The target is a tail assembly chaperone protein: MREAKTITLQDGERKFTFSIKPMSALKAERWLIRAAFALGGGLSSLTKDADATEIVKALSSVDYDKVAPLWDELLSCCEIVQGGATIPVDADTLDGKIDYPTTVFLLKAAAVQANFGFFGKGGFSHFLSTMRGVLTS

The starting binder is a 92-residue miniprotein: MSKEKEKKIIKAFIEFIEDNIEEMGDEYSEDFVEFLKEAKEVLKDAKDEGGDAKEALRKMVEISKEHPNDENIILLLAFLLFVYQFVKAMNR

Predicted structure:
């Protein structure tokens, strides 16, 4: 699981190829534990008579900010492949090169698969294609 | 978010789960495969009952409590919730 994976994503009329290098096994395990804690807080609110405001926050775009650092960390695994060279993915390169938030989202999703190898390759690819259609329709 | 878009999300989740059972079922633990089958039924019921993806995800979390310490369940739920939250944000 230490070999880099490549993916090509559509960004409007342009295509970008990304190289995704999985985190070390220890970093991936730590990331998964941190994700479980974030889910546990939000999921615990869903499963008890909790404040409705907290439930809405856990399932709304506002609550995305509370888990955003975990998802943004996955971007640190990614580089843009351009002319035989690679360019790190960070806020500056995203602002200067990528036009659509759906592209960033799909890249984060691809990084999950690259790091954990968890989902079937065919099903995962189909799912990304389907979700792109849902997001752009 | 429209009911039609919620149904599309639920359908995508169902197909994703079905594809993973078919492609990875021999590699997943028996406990995880059992969870996937239960989750698929929750999603199918939600689709038939009017397409409430948020409620379906909540029920899957409840079911996950019967499968403690399965890292794959946590990852799947985190991923599906991430997808749902992003689609909802894009429909503001």
């Amino acid at each position: 699981m230490r070999e880099a994976k490549t993916i090509t994503l559509q960004d409007g009329e342009r295509k970008f190829t990304f190289s995704i290098k999985p985190m070390s096994a220890l970093k991936a395990e730590r990331w998964l534990i941190r994700a479980a804690f974030a889910l546990g807080g939000g999921l615990s609110s869903l499963t008890k008579d909790a404040d409705a405001t907290e439930i809405v926050k856990a399932l709304s775009s506002v609550d995305y900010d509370k888990v955003a650092p975990l998802w943004d960390e996955l971007l640190s695994c990614c580089e843009i492949v351009q002319g035989g060279a690679t360019i790190p993915v960070d806020a500056d390169t995203l602002d200067g090169k990528i036009d659509y938030p759906t592209t960033v989202f799909l890249l984060k999703a691809a990084a999950v698969q690259a790091n954990f190898g968890f989902f079937g390759k065919g099903g995962f690819s189909h799912f990304l294609s389907t979700m792109r259609g849902v997001l752009t329709s | 978010m429209s009911k039609e878009k919620e149904k599309k999300i639920i359908k995508a989740f169902i197909e994703f789960i079905e594809d993973n059972i078919e492609e990875m079922g021999d590699e997943y633990s028996e406990d995880f495969v059992e969870f996937l089958k239960e989750a698929k039924e929750v999603l199918k019921d939600a689709k038939d009952e009017g397409g409430d993806a948020k409620e379906a995800l909540r029920k899957m979390v409840e079911i996950s409590k019967e499968h403690p310490n399965d890292e794959n369940i946590i990852l799947l739920l985190a991923f599906l919730l991430f997808v749902y939250q992003f689609v909802k944000a894009m429909n503001r």

The site is largely helical and hydrophobic, with target Trp71, Phe105 and Phe127 among its aromatic residues and a loop at Phe118 to Gly120. The binder meets it mainly through helices 1 and 4. All structures and binding effects here are computed, not measured. Each mutant is compared with the baseline, the best design so far.

## Mutant 1

Problem: What do Asn20Gln in helix 1 and Ile74Leu and Gln85Met in helix 4 do?

Solution: Predicted binding is much weaker. Gln20 keeps asparagine's hydrogen bond to the target's Gly120 backbone, and Met85 gains target Val62. However, Leu74 only grazes target Ala36, and binder Phe82 loses target Phe105 and Lys108, suggesting looser packing along helix 4.

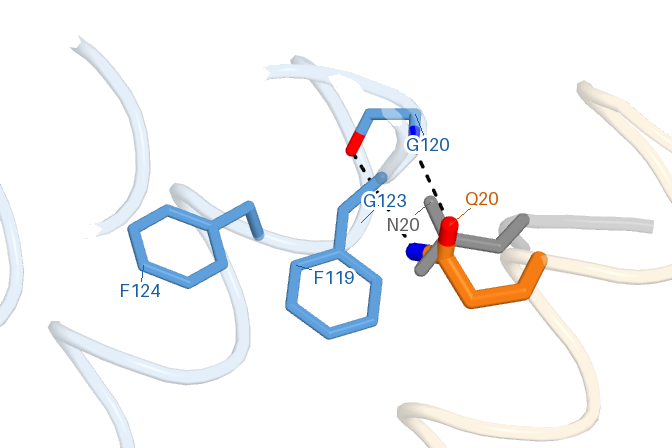
Asn20Gln beside target Phe119 and Gly120, with the old side chain gray, the new orange and target residues blue. The close-ups each come from a single predicted structure, whose polar contacts are dashed; only those that persist from model to model count as bonds in the text.

## Mutant 2

Problem: How do Leu75Phe and Phe86Leu in helix 4 fare with Arg92Val at the tail?

Solution: They are predicted to be strongly deleterious. The bulkier Phe75 keeps target Phe118 but loses Leu32 and Phe116, perhaps fitting poorly between them. Leu86 retains target Phe105 while giving up Pro101, Thr102 and Leu135. Val92 adds little.

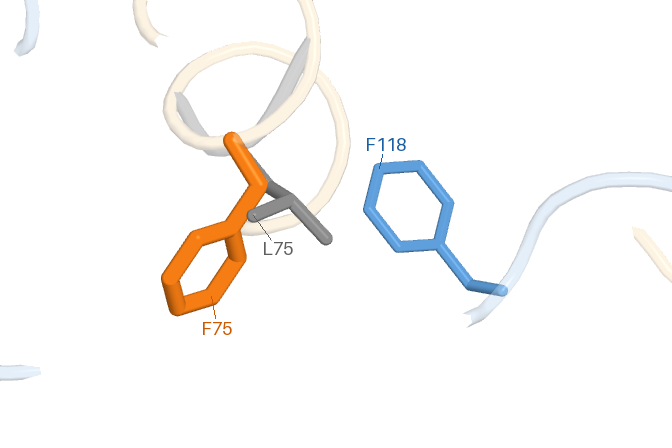
Leu75Phe beside target Phe118, with the old binder laid onto the new pose.

## Mutant 3

Problem: What follows from Phe16Met, Phe82Leu and Val83Gln?

Solution: Predicted binding is far weaker, and no reliable complex emerges. In the baseline, binder Phe16 lies against target Phe119, Phe124 and Phe127, while Phe82 and Val83 share target Phe105. Removing rings and adding a polar amide probably undermines this hydrophobic core.

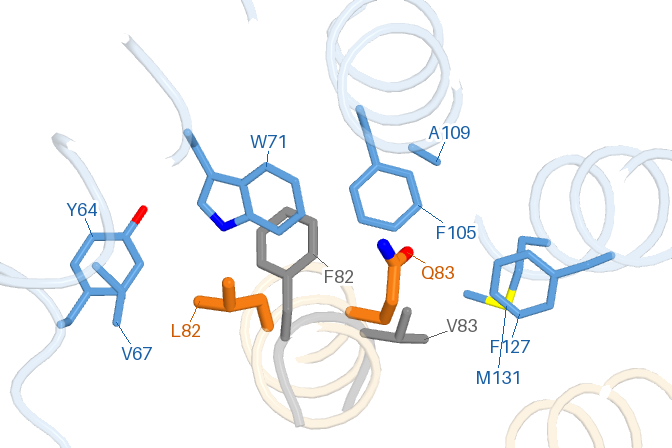
Phe82Leu and Val83Gln near target Trp71, Phe105 and Phe127.

## Mutant 4

Problem: What about Met24Phe, Phe82Met and Phe86Ile?

Solution: The set is predicted to be highly deleterious, leaving the binder's placement uncertain. A ring replaces the methionine touching target Gly120, while helix 4 loses the rings beside target Phe105. Their separate effects are unknown.

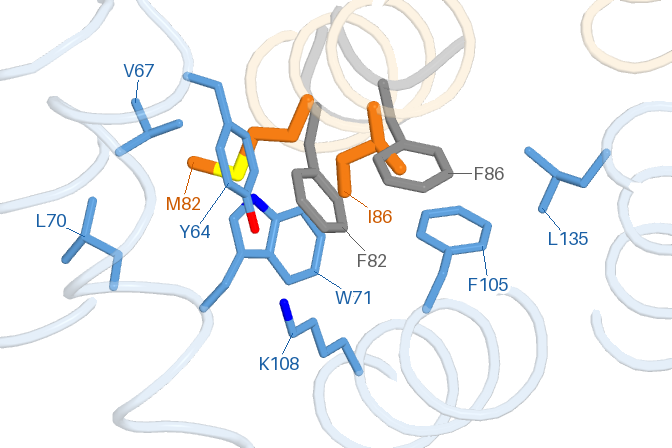
Phe82Met and Phe86Ile near target Trp71, Phe105 and Leu135.

## Mutant 5

Problem: How does the binder respond to Phe16Val, Asn20Lys and Phe82Asn?

Solution: Much weaker binding is predicted, with no dependable structure. Small valine and polar asparagine are unlikely to replace phenylalanines among the target's aromatic rings, and Lys20 may sacrifice the hydrogen bond to target Gly120.

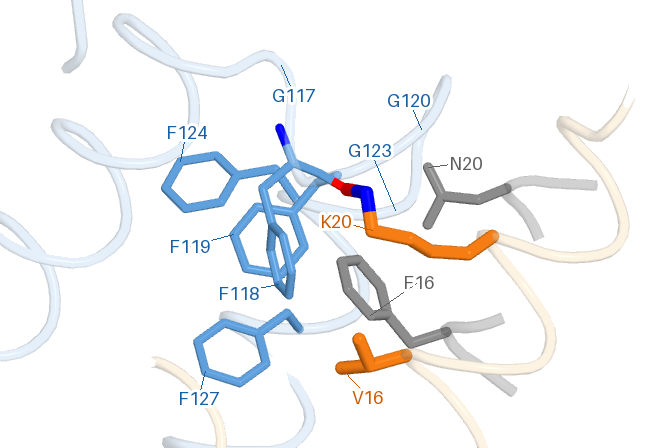
Phe16Val and Asn20Lys near target Phe119, Gly120 and Phe127.

## Mutant 6

Problem: What happens with Arg58Glu in helix 3, plus Leu75Val and Phe86Glu?

Solution: Predicted binding is stronger, and this becomes the baseline. Arg58 had no steady partner, but Glu58 hydrogen-bonds to target Tyr64, which binder Lys54 now also touches. Binder Val61 gains target Leu39 and Val62. Val75 keeps target Phe116 and Phe118, and Glu86 keeps only Phe105. Better seating of helix 3 may outweigh the lost packing.

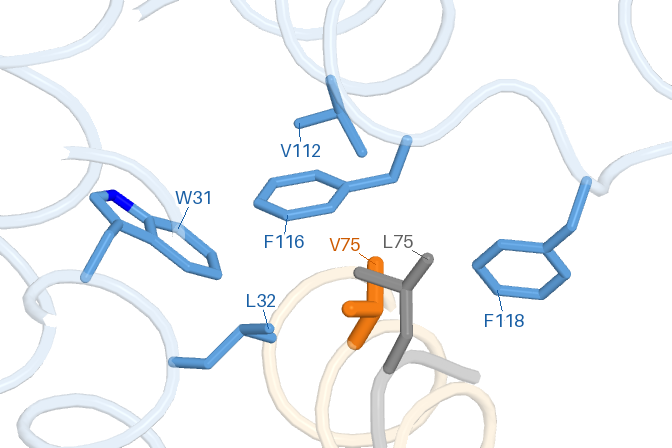
Leu75Val near target Leu32, Phe116 and Phe118.

## Mutant 7

Problem: What is the effect of Leu76Met, Glu86Ser and Ala89Glu, all in helix 4?

Solution: Together they are predicted to be beneficial and are carried forward. Flexible Met76 reaches target Phe118 as well as Phe119. Ser86 still touches target Phe105, without placing a charge against the ring, and position 89 remains free of steady contacts. New hydrogen bonds join binder Lys5 to target Ser137 and binder Glu23 to the target's Lys121 backbone. Any of these changes could contribute.

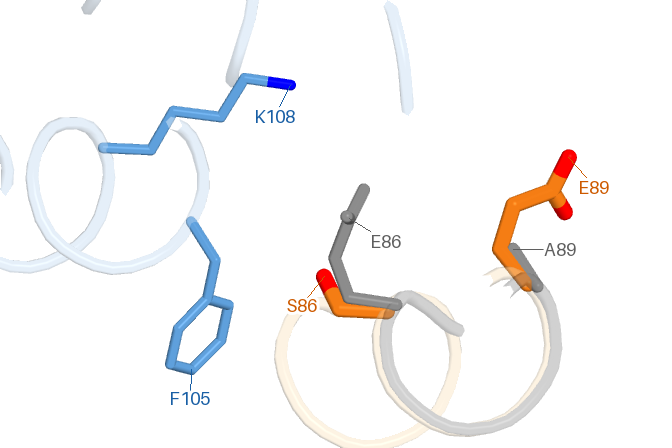
Glu86Ser and Ala89Glu near target Phe105 and Lys108.

## Mutant 8

Problem: What do Glu62Gln, Ser64Lys and Lys65Ala do in helix 3?

Solution: They are predicted to be about neutral, so the baseline stands. These positions had little contact with the target. Gln62 now meets target Ser60 and Lys64 meets target Leu39, while Ala65 makes no steady contact. Such peripheral packing apparently adds little.

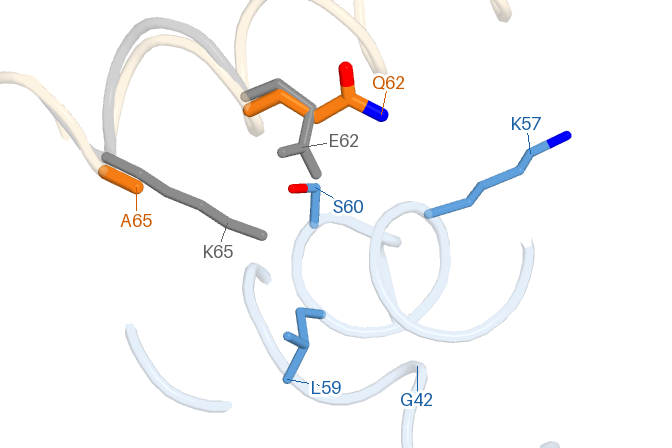
Lys65Ala and Glu62Gln near target Leu59 and Ser60.

## Mutant 9

Problem: How does Ser64Lys fare alongside Val61Ala and Leu81Ile?

Solution: Predicted binding is weaker. The binder shifts, with Ala61 trading target Leu39 and Val62 for Ile55, and Ile81 trading target Tyr64 and Val67 for Leu59. Lys64 bonds to the target's Ser45 backbone, but binder Glu58 loses its bond to target Tyr64. Smaller or differently branched side chains may unseat this region.

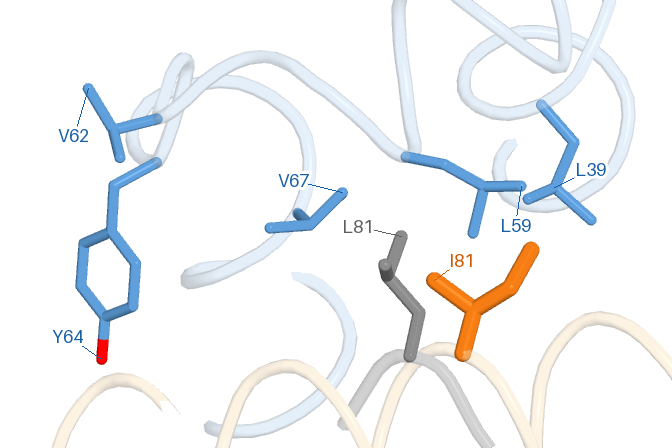
Leu81Ile near target Leu59, Tyr64 and Val67.

## Mutant 10

Problem: What if Val61Ala accompanies Glu62Gln and Lys65Ala?

Solution: This combination is predicted to be deleterious. Ala61 only brushes target Leu39, and binder Glu58 again loses its hydrogen bond. The other swaps were tolerated in mutant 8, which suggests that valine's hydrophobic bulk matters.

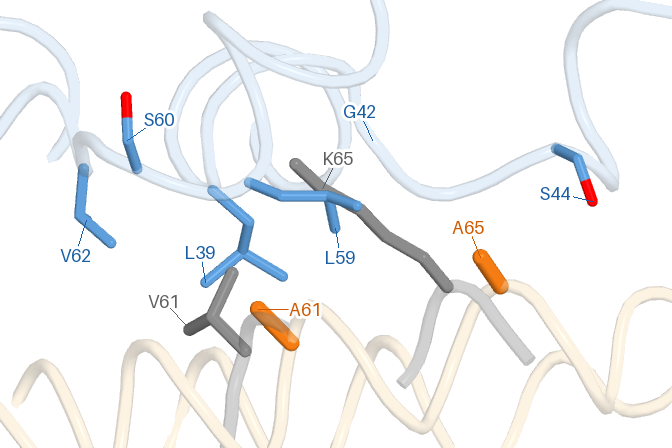
Lys65Ala and Val61Ala near target Leu39, Ser60 and Val62.

## Mutant 11

Problem: What comes of Glu15Asp, Lys65Ala and Ile74Leu?

Solution: Weaker binding is predicted. Positions 15 and 65 lose only glancing contacts. Ile74 fitted against target Ala35, Ala36 and Leu43, whereas Leu74 keeps just Ala36, so branching seems important here. The bond from binder Glu58 also disappears.

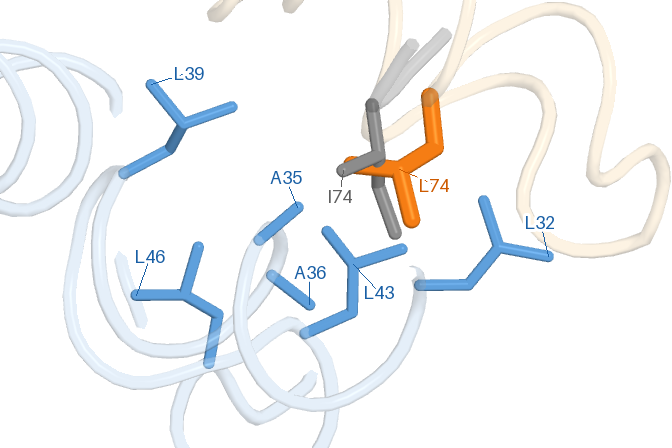
Ile74Leu near target Ala35, Ala36 and Leu43.

## Mutant 12

Problem: How do Asn69His, in a loop, and Met76Val and Gln85Tyr perform?

Solution: They are predicted to be strongly deleterious. The shorter Val76 holds target Phe118 but loses Phe119, a plausible cost. Tyr85 touches target Tyr64 as glutamine did, and His69 finds no partner. Binder Glu23 also loses its bond to the target's Gly122 backbone.

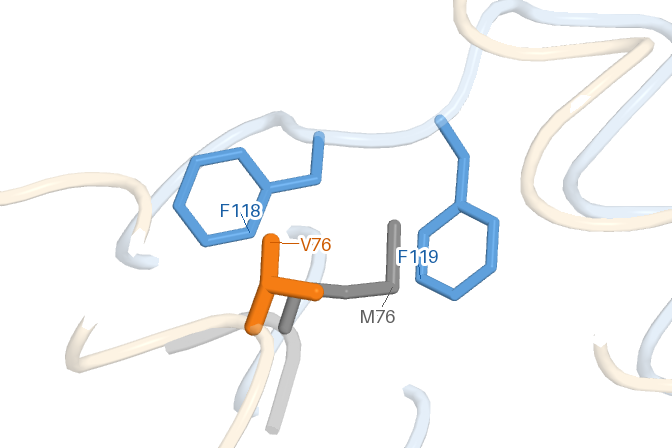
Met76Val beside target Phe118 and Phe119.

## Mutant 13

Problem: What do Ile74Leu, Val75Ile and Phe82Leu do to helix 4?

Solution: Predicted binding is far weaker. The binder moves, and Leu82 leaves target Phe105, Lys108 and Ala109 for Trp31 and Val67, keeping Trp71. Leu74 again retains only target Ala36, though Ile75 gains target Leu32. Hydrophobicity alone seems insufficient without the matching shape.

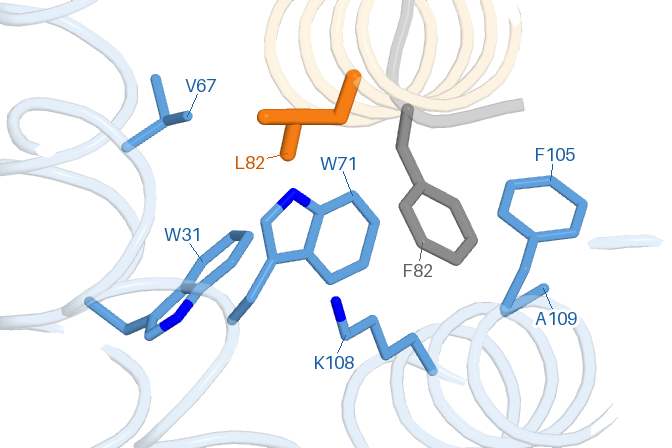
Phe82Leu near target Trp31, Trp71 and Phe105.

## Mutant 14

Problem: What results from Asp19Val and Glu23Arg in helix 1, with Asn91Asp in helix 4?

Solution: The model predicts much weaker binding. Glu23 hydrogen-bonded to the target's backbone from Lys121 to Gly123, and arginine, a donor, cannot replace the carboxylate as an acceptor. Val19 scarcely reaches target Gly123, and Asp91 has no steady contact. The binder shifts, and its Lys5 loses target Val134 and Ser137.

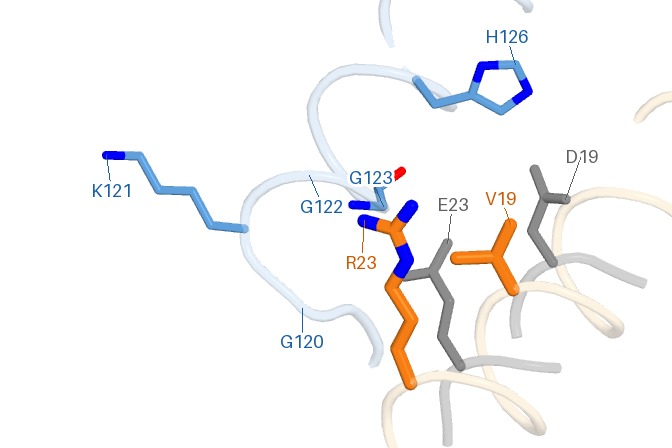
Glu23Arg and Asp19Val near target Gly120 to Gly123 and His126.

## Mutant 15

Problem: What happens when Ile74Glu joins Asn69His and Gln85Tyr?

Solution: The mutant is predicted to be highly deleterious. Glu74 leaves target Ala35, Ala36 and Leu43 as the binder shifts, probably because a charge suits that nonpolar patch poorly. Tyr85 adds target Val62. His69 and Tyr85 also appeared in mutant 12, so they may share the cost.

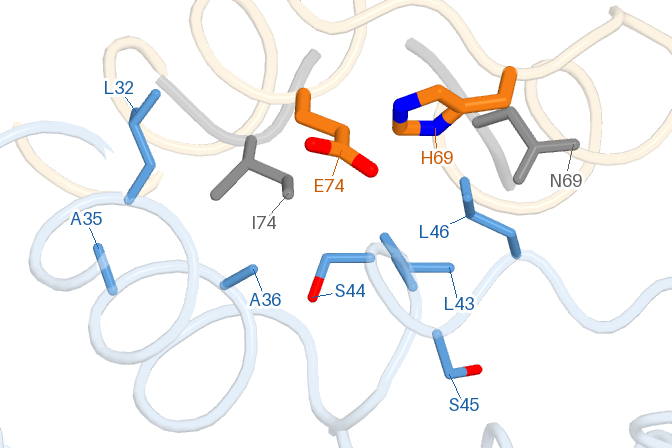
Ile74Glu and Asn69His near target Ala36, Leu43 and Ser45.

## Mutant 16

Problem: How do Glu15Arg, Phe16Glu and Lys65Arg fare?

Solution: Predicted binding is much weaker, and the complex cannot be placed reliably. Positions 15 and 65 were marginal, so the likeliest cause is Glu16, which puts a carboxylate where a ring lay among the target's phenylalanines.

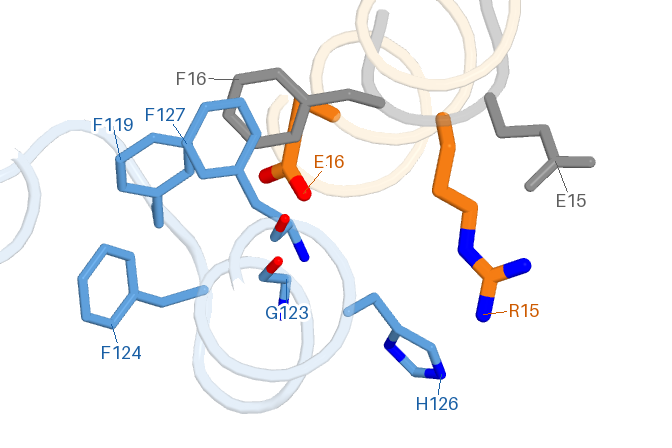
Phe16Glu and Glu15Arg near target Phe119, His126 and Phe127.

## Mutant 17

Problem: What do Glu23Leu, Phe82Leu and Gln85Leu bring?

Solution: Far weaker binding is predicted. Leu23 touches target Gly120 but cannot form glutamate's side-chain hydrogen bonds. Leu82 again abandons target Phe105, and Leu85 only skims target Tyr64. Both polar and aromatic losses probably count.

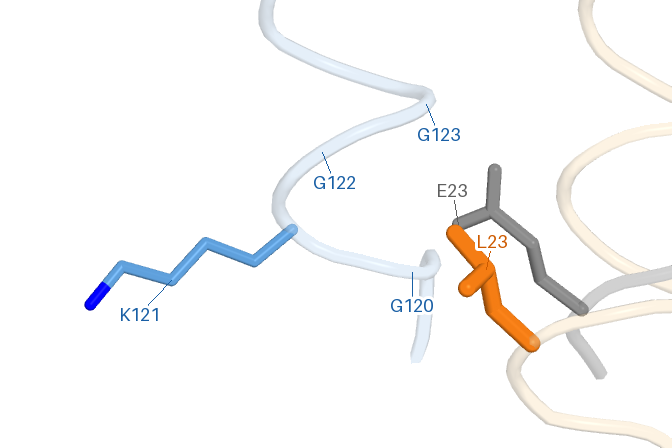
Glu23Leu beside target Gly120 to Gly123.

## Mutant 18

Problem: What is the effect of Phe32Tyr in helix 2, with Lys65Val and Glu71Leu?

Solution: They are predicted to be deleterious. Tyr32 loses the contact with target Phe118, perhaps because of its added hydroxyl. Leu71 loses target Leu32 despite being more hydrophobic, Val65 has no partner, and binder Asn20 slips off target Phe119.

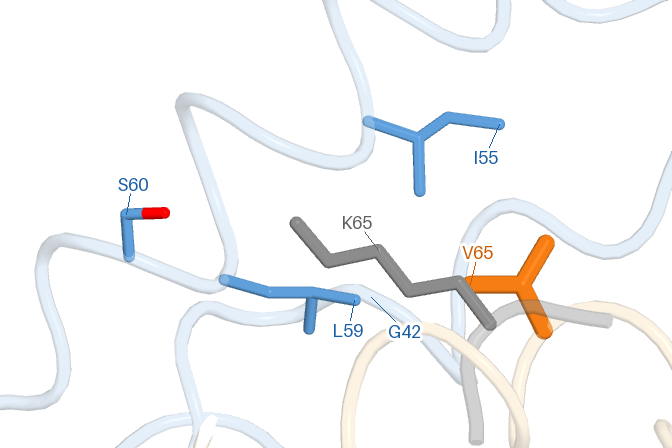
Lys65Val near target Ile55, Leu59 and Ser60.

## The overall design

Mutant 7 is the best design, with a confidently modelled interface and far stronger predicted binding than the start. It carries Arg58Glu, Leu75Val, Leu76Met, Phe86Ser and Ala89Glu.

Its sequence is: MSKEKEKKIIKAFIEFIEDNIEEMGDEYSEDFVEFLKEAKEVLKDAKDEGGDAKEALEKMVEISKEHPNDENIIVMLAFLLFVYQSVKEMNR

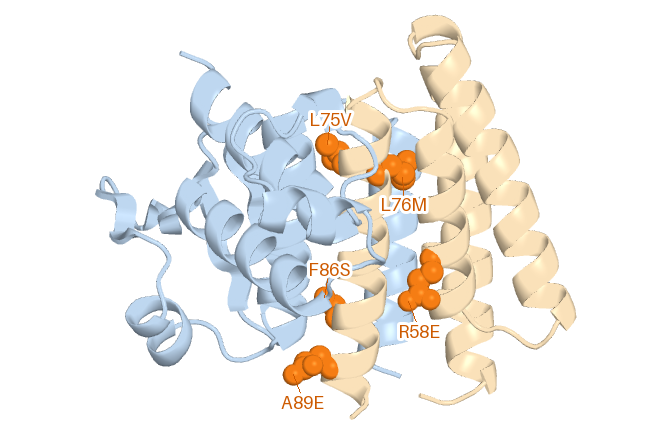
The final complex, with the target pale blue, the binder pale orange and changed side chains as orange spheres.

## What the target wants

Because swaps came in groups, individual preferences are inferred. The predictions favor phenylalanine at binder position 16, against target Phe119, Phe124 and Phe127, and at 82, against target Trp71 and Phe105. Around these, they favor fitted hydrophobic side chains on the binder: Val61, Ile74, a compact Val75, a long Met76, and Leu81. Binder Phe79 also packs extensively but was never varied, while position 86 needs no ring.

At the edges, they favor hydrogen-bond acceptors: binder Glu23 for the target's Lys121 to Gly123 backbone and binder Glu58 for target Tyr64. Binder positions 62, 64 and 65 appear more forgiving.

The predictions argue against removing the rings at binder positions 16 and 82, putting charge at 16 or 74, shortening 61 or 76, replacing Glu23, or treating leucine and isoleucine as interchangeable.